The starting design was a 91-residue minibinder that lay with its first helix and first strand against a LytTR family DNA-binding domain-containing protein from Ligilactobacillus animalis.

Target sequence: MISLNSQAGKVYAITEHGSYQIKKKLYEVAELLSPDFVKISRSEFVNLNYLDHLELTVQGTIALKLKNGTTTFVARRCVKNLKERLGI

Starting binder sequence: MFRYTRRERRVLREAFDELERAARRYPGWRFEFRLEEEDGAPVVVFRARELRGSSRRRVLRGRMRPADSDAREIVRAFLRAVERADRELAQ

In silico complex, binder last:
């Protein structure tokens, strides 16, 4: 599993084989995530094993480029923890 | 907790902090930071991509190993290249 997110009140698991709806609440699924996952916003968790690189912007925003080609953005509240998880 | 040495982590953090500062200093460029691993040791690949411009957007690249004695020098040389390229865009 690459990431876990919530959109329009529905929870999705993003995998190498596609996206799958999970009929559980985000916090319930998040409790089952491996330690490789990190929270990057109120509605999204990402598996760090699928991180390709970070992009840095003038506003201090950090974007994650994932190995499946998608880009997602790290909420300001989550940046410190993400850096700690990455050793930066 | 022991994938990288304390010294390697210090160099990694320092390099990332320098790139964050560079991203704020050079708004015409997007900075990329890729952490890789070779033989259990960290390797960093970093890039600066020109955001403004026509069809010939420049990409500057650097690569360093935090454990190597020249790691910091490589980052500084990369940033000097960005500075020079950024001045050329302003003209």
């Amino acid at each position: 599993m690459i990431s876990l997110n919530s959109q329009a009140g529905k929870v999705y698991a993003i995998t190498e084989h596609g996206s799958y709806q999970i009929k559980k609440k985000l916090y319930e699924v998040a409790e089952l995530l491996s330690p490789d996952f990190v929270k990057i916003s109120r509605s999204e968790f990402v598996n760090l094993n699928y991180l390709d690189h970070l992009e840095l912007t003038v506003q201090g925003t950090i974007a994650l480029k994932l190995k499946n080609g998608t880009t997602t953005f790290v909420a300001r509240r989550c940046v410190k923890n993400l850096k700690e998880r990455l050793g930066i | 907790m022991f994938r990288y040495t304390r010294r390697e982590r210090r160099v990694l953090r320092e390099a990332f902090d320098e790139l964050e500062r560079a991203a704020r200093r050079y708004p015409g460029w997007r900075f990329e930071f890729r952490l890789e691993e070779e033989d259990g040791a960290p390797v960093v690949v970093f890039r600066a991509r020109e955001l403004r411009g026509s069809s010939r957007r420049r990409v500057l690249r650097g690569r360093m190993r935090p454990a190597d004695s020249d790691a910091r020098e490589i980052v500084r040389a990369f940033l000097r290249a960005v500075e020079r390229a950024d001045r050329e865009l302003a003209q």

All structures and binding outcomes described here were computed, not measured.

On the binder's strand, Phe31 and Phe33 formed backbone hydrogen bonds with target Leu56 and Leu54, respectively, and Arg34 made a salt bridge with target Asp52. From the helix, Phe16 reached into a largely hydrophobic patch, while Glu20 paired with target Lys83. Each new design was made from, and compared with, the best binder so far, termed the parent sequence.

The first design carried R13A/E20M/V45L. Arg13 had rested on target Ile88, Glu20 had touched target Leu56 while pairing with Lys83, and Val45 had no steady contact. The calculation disfavored this combination. Ala13 still reached Ile88, and Met20 lay against target Leu56, Gly60 and Ile62. Losing the Glu20 salt bridge may have outweighed the added packing, even though binder Asp17 now paired with Lys83.

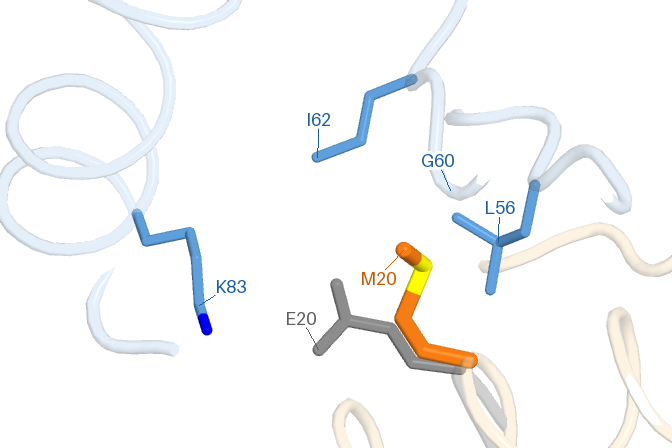
E20M beside target Leu56, Gly60, Ile62 and Lys83, with the old side chain gray, the new one orange and target residues blue. The close-ups each come from a single predicted structure, whose polar contacts are dashed; some don't hold up in repeat predictions, and the text doesn't count them.

In F31E/F33H/R34M, the changes fell on the strand, where the phenylalanines had covered target Leu54, Leu56 and Ile88, and Arg34 had met Asp52 and His53. This was predicted to diminish binding severely, and the binder could no longer be placed reliably. Although backbone hydrogen bonds need no particular side chain, polar replacements probably removed the hydrophobic packing that supported them.

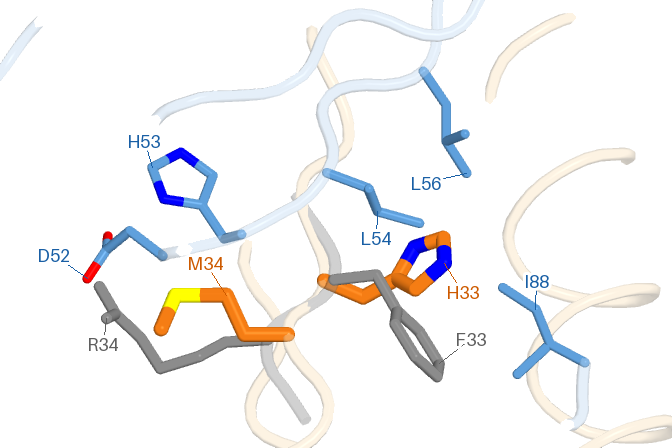
F33H and R34M, laid onto the parent's pose, with target Asp52, His53, Leu54, Leu56 and Ile88.

A23G/R30S/G62I altered an alanine seated on target Leu56, an arginine grazing target Glu55 and Leu56, and a third-strand glycine without steady contact. The calculation strongly disfavored it. Ser30 gained a hydrogen bond to Glu55, but Gly23 only brushed target Thr57 and Val58, and binder Arg34 lost its packing against Asp52. Glycine may have loosened the helix, or the bulky isoleucine may have strained the binder's fold.

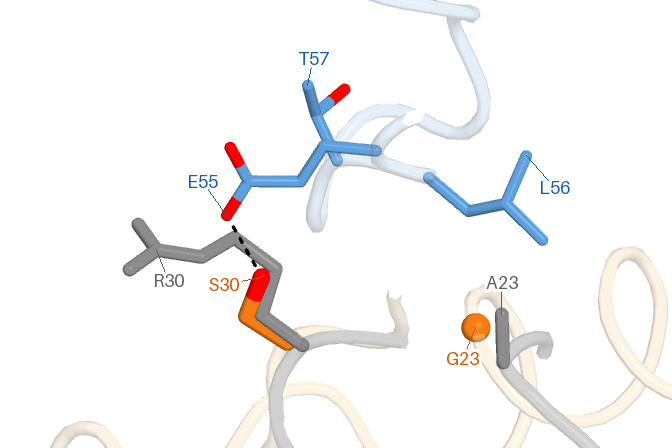
A23G and R30S near target Glu55, Leu56 and Thr57.

Next came F16L/E32K. Phe16 had contacted target Leu54, Leu56, Ile62, Lys83 and Ile88, while Glu32 had lain on target His53, near the like charge of Glu55. The pair was predicted to diminish binding greatly, leaving no dependable model of the complex. Lysine should have relieved the charge repulsion, so suspicion fell on leucine being too small for the patch, although neither change was tested alone.

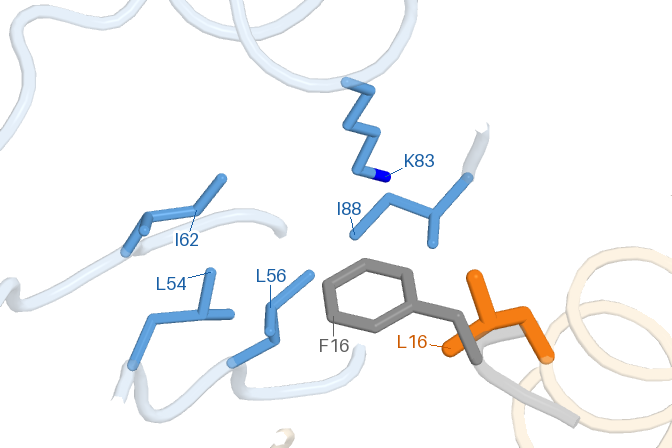
F16L among target Leu54, Leu56, Ile62, Lys83 and Ile88.

M64I/D70N/I74L involved the binder's third strand, a loop and the second helix, at positions lacking steady target contact. Predicted binding was essentially unchanged, and the parent sequence was kept. The new residues also stayed clear of the target, and these conservative exchanges were presumably easy for the fold to absorb.

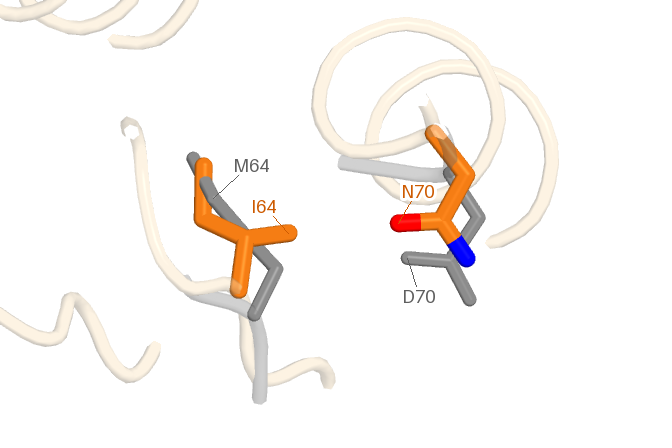
M64I and D70N, with no target residue near enough to draw.

The design F16E/R24I replaced the helix's broadly contacting phenylalanine and an arginine that skimmed target Val58. It was heavily disfavored by the calculation, and no reliable pose emerged. A likely cause was the cost of burying a carboxylate among the target's leucines and isoleucines, even with Lys83 nearby.

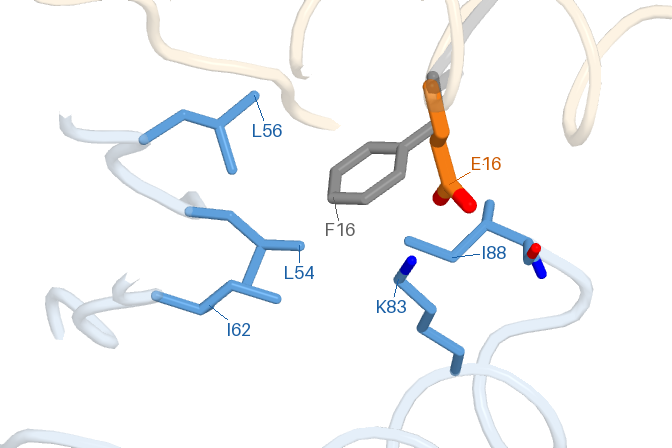
F16E, laid onto the parent's pose, with target Leu54, Leu56, Ile62, Lys83 and Ile88.

With L19G/E32Y, the binder exchanged a helix leucine that lightly touched target Leu56 and the strand glutamate beside target His53 and Glu55. The changes were predicted to diminish binding sharply, and the binder's position became uncertain. Since Leu19 had offered little direct contact, glycine may have acted by destabilizing the helix, though tyrosine could also have contributed.

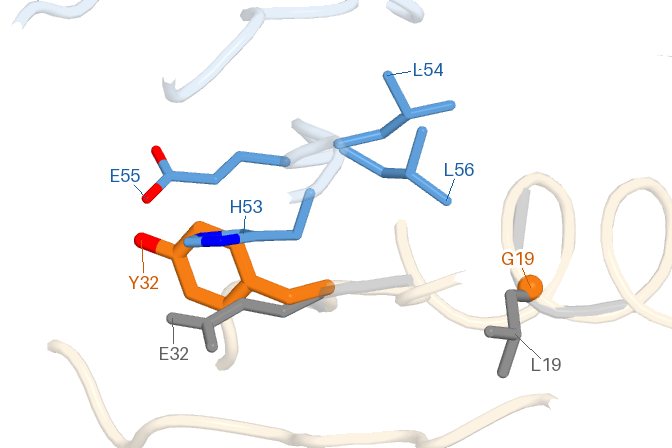
E32Y and L19G, laid onto the parent's pose, with target His53, Leu54, Glu55 and Leu56.

R9F/R13E/L35N concerned residues facing the target's C-terminal end: Arg9 had grazed Gly87, Arg13 had leaned on Ile88, and Leu35 had just reached Leu86. The calculation disfavored this design by a wide margin and gave no trustworthy arrangement. Removing two positive charges and a hydrophobic side chain may have spoiled the match to this region, but the individual effects could not be separated.

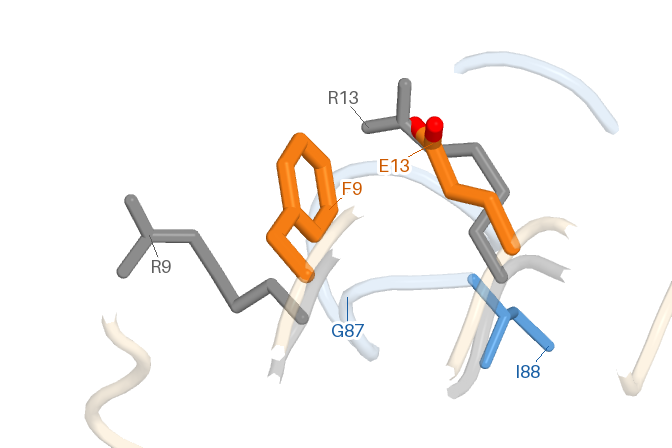
R13E and R9F beside target Gly87 and Ile88.

Two helix leucines were changed in L12G/L19F. Both had made only marginal contact, Leu12 with target Gly87 and Ile88, and Leu19 with target Leu56. The pair was predicted to diminish binding. The replacements remained marginal, but binder Phe31 lost its packing on Leu56, as did Arg34 on target Asp52. These indirect losses suggested that the leucines helped set the helix against the strand.

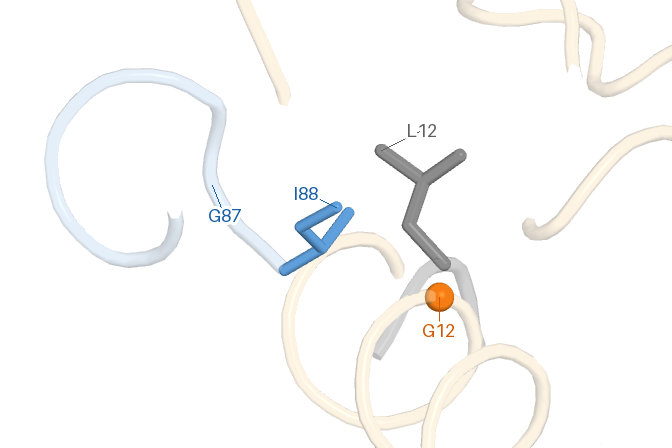
L12G near target Gly87 and Ile88.

In L19K/E20I/E32D, the affected residues were the leucine near target Leu56, the glutamate bridging to target Lys83 and the glutamate on target His53. The design was strongly disfavored by the calculation, with no pose secure enough to interpret. Isoleucine could not form the salt bridge, and a charge at position 19 may also have disturbed the binder's internal packing.

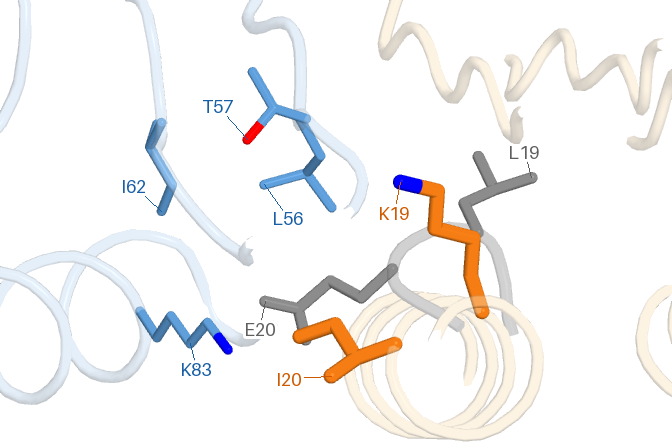
E20I and L19K with target Leu56, Thr57, Ile62 and Lys83.

Y4S/W29F reduced the size of two aromatic residues, one in the N-terminal loop and one in the first strand, neither in steady contact with the target. It was predicted to boost binding and became the parent sequence. Ser4 and Phe29 made no steady contact either, so the contacts did not explain the gain.

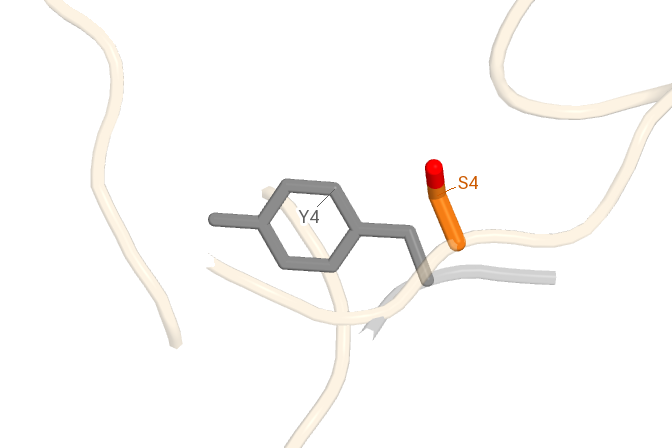
Y4S, with no target residue within drawing range.

On this new parent, E32G/V44A/S55P removed the side chain lying by target His53 and Glu55 and altered two noncontacting binder positions, in the second strand and a loop. The calculation was indifferent, and the changes were not retained. Gly32 only skimmed target Leu54, while binder Arg9 settled onto target Gly87. Relief of charge repulsion may have offset the lost packing.

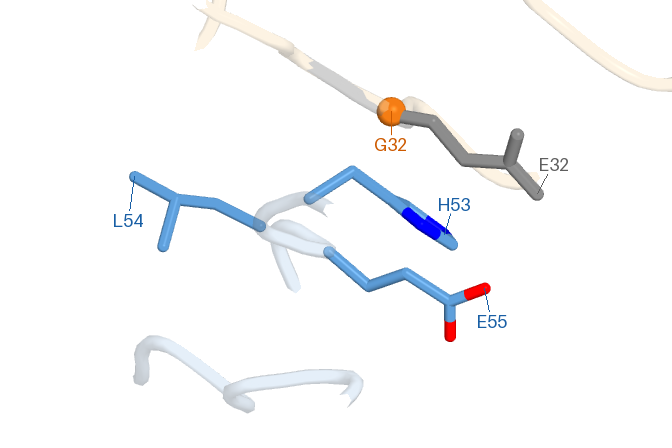
E32G opposite target His53, Leu54 and Glu55.

L12D/F16H put polar residues into the helix, where Leu12 had bordered target Gly87 and Ile88 and Phe16 had filled the hydrophobic patch. This was predicted to diminish binding drastically, and the complex could not be modelled with confidence. Histidine kept an aromatic ring but was probably too small and polar, and aspartate may have compounded the damage.

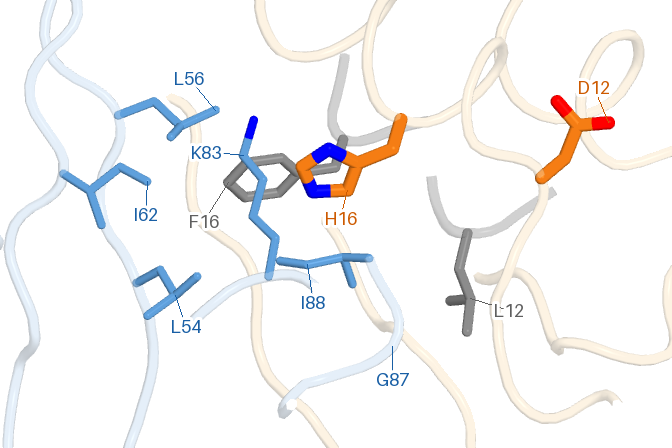
F16H and L12D with target Leu54, Leu56, Ile62, Lys83, Gly87 and Ile88.

The design R13S/I74R shortened the arginine on target Ile88 and added a charge to the second helix, away from the interface. Computed binding stayed about level, so the parent sequence stood. Ser13 still lay against Ile88, although binder Leu35 lost its packing on target Leu86. The Ile88 contact apparently did not require a long, positive side chain.

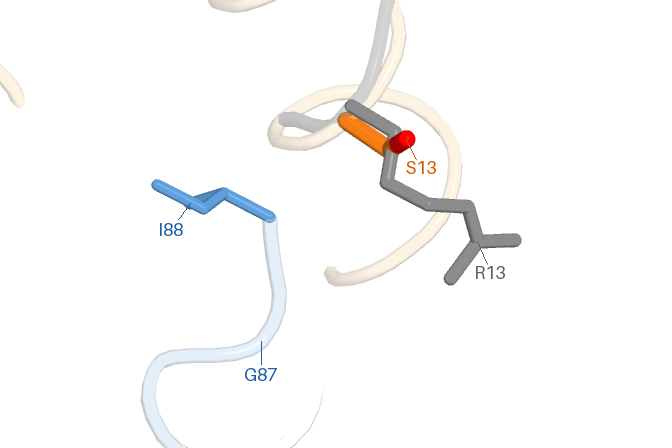
R13S next to target Gly87 and Ile88.

R13S/E37Q repeated that change opposite target Ile88, now with one at a strand glutamate that had no steady contact. It was neither favored nor disfavored by the calculation and was set aside. Ser13 kept its packing and hydrogen-bonded to the Ile88 backbone, binder Arg9 met target Gly87, and binder Asp17 paired with target Lys83. Such additions may have been worth little because exposed polar contacts compete with water.

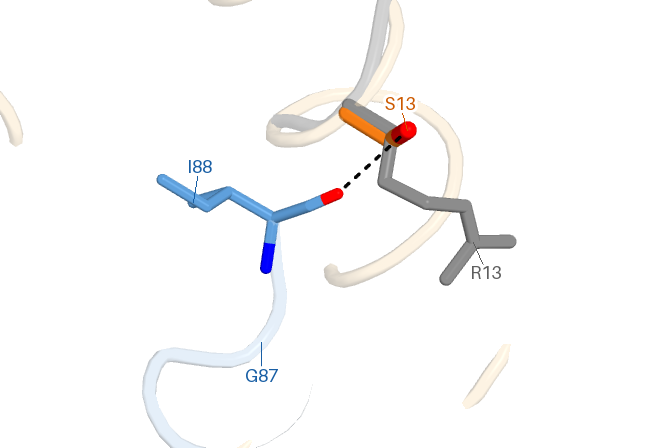
R13S, in the R13S/E37Q design, with target Gly87 and Ile88.

F16Q/F33V replaced two rings that had converged on target Leu54 and Ile88, one from the helix and one from the strand. The calculation heavily disfavored the result and could not settle on a pose. Polar glutamine and short valine probably left much of the target's hydrophobic surface poorly covered.

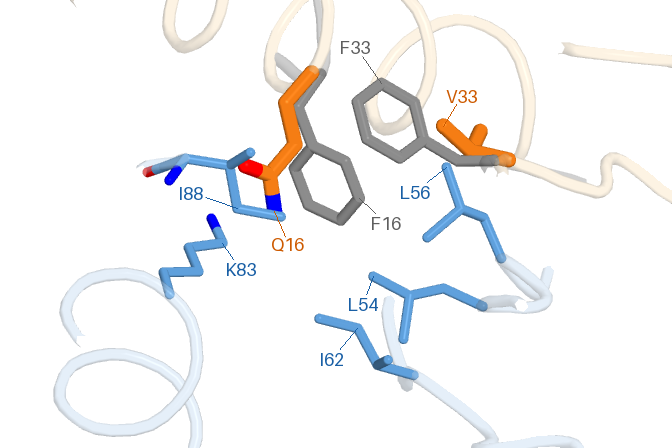
F16Q and F33V, laid onto the parent's pose, with target Leu54, Leu56, Ile62, Lys83 and Ile88.

In F2M/D17W/R34K, the original residues were a loop phenylalanine without steady contact, a helix aspartate grazing target Lys83, and the arginine on target Asp52 and His53. The combination was predicted to boost binding and was carried forward as the parent sequence. Lys34 preserved both the packing and the Asp52 salt bridge, while Met2 and Trp17 had no steady partner on the target. No new contact accounted for the gain, and no single change could be credited.

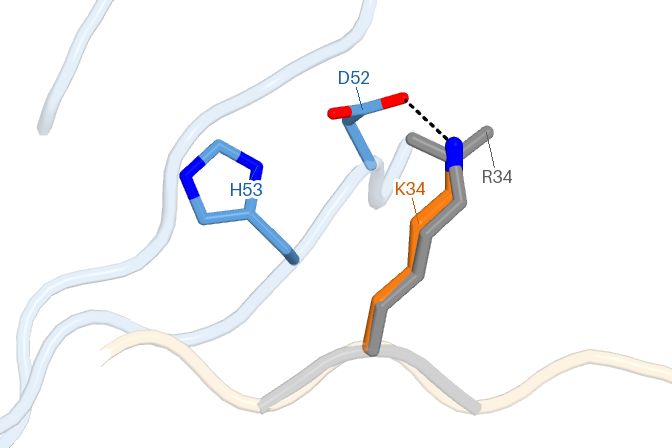
R34K beside target Asp52 and His53.

E20Q/E32H then removed two negative charges, one paired with target Lys83 and the other by target His53 and Glu55. The calculation disfavored it. Gln20 stayed on target Leu56 but lost the salt bridge, whereas His32 touched both His53 and Glu55. As with E20M, the result suggested that a neutral side chain could not stand in for the charge pair.

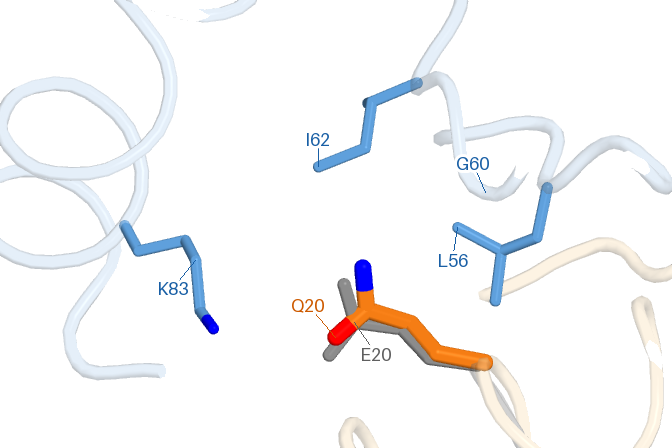
E20Q with target Leu56, Gly60, Ile62 and Lys83.

E32G/K34R/S69A removed the side chain on target His53, restored arginine opposite target Asp52 and changed a noncontacting loop serine. It was predicted to diminish binding. Gly32 hardly reached target His53 and Leu54, Arg34 kept the salt bridge, and binder Arg47 gained a hydrogen bond to His53. Because E32G had been tolerated earlier, the result hinted at a preference for lysine at position 34, though the accompanying changes differed and the contacts offered no clear reason.

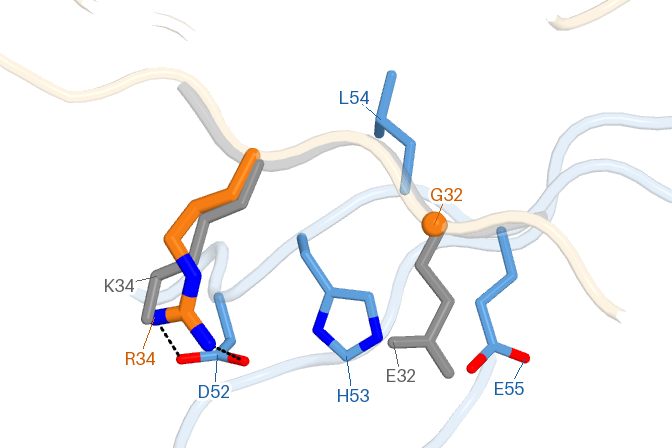
K34R and E32G with target Asp52, His53, Leu54 and Glu55.

The best design overall was therefore F2M/Y4S/D17W/W29F/R34K, which had a confidently modelled interface and was predicted to bind better than the start.

Final binder sequence: MMRSTRRERRVLREAFWELERAARRYPGFRFEFKLEEEDGAPVVVFRARELRGSSRRRVLRGRMRPADSDAREIVRAFLRAVERADRELAQ

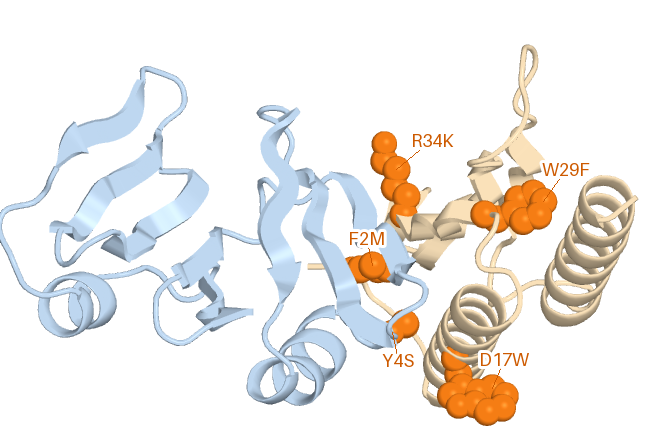
The whole final complex, with the target pale blue, the binder pale orange and the side chains that differ from the start as orange spheres.

Taken together, the predictions favored a binder that paired a strand with target Leu54 and Leu56 and covered these residues, along with Ile62 and Ile88, with large hydrophobic side chains. Binder Phe16, Phe31 and Phe33 filled that role. The evidence was strongest for Phe16, since every design replacing it was strongly disfavored, although always alongside another change. Around this core, the calculation preferred glutamate at position 20 for target Lys83 and a positive residue at position 34, possibly best as lysine, for target Asp52.

Binder position 13 tolerated serine, and position 32 tolerated glycine in one setting. The predicted gains came from designs that left the existing contacts intact and mostly altered residues outside them. The predictions argued against smaller or polar replacements for the three phenylalanines, against neutralizing Glu20, and against glycine at helix positions 12, 19 and 23 or a charge in place of Leu12 or Leu19, even where the original residue scarcely met the target.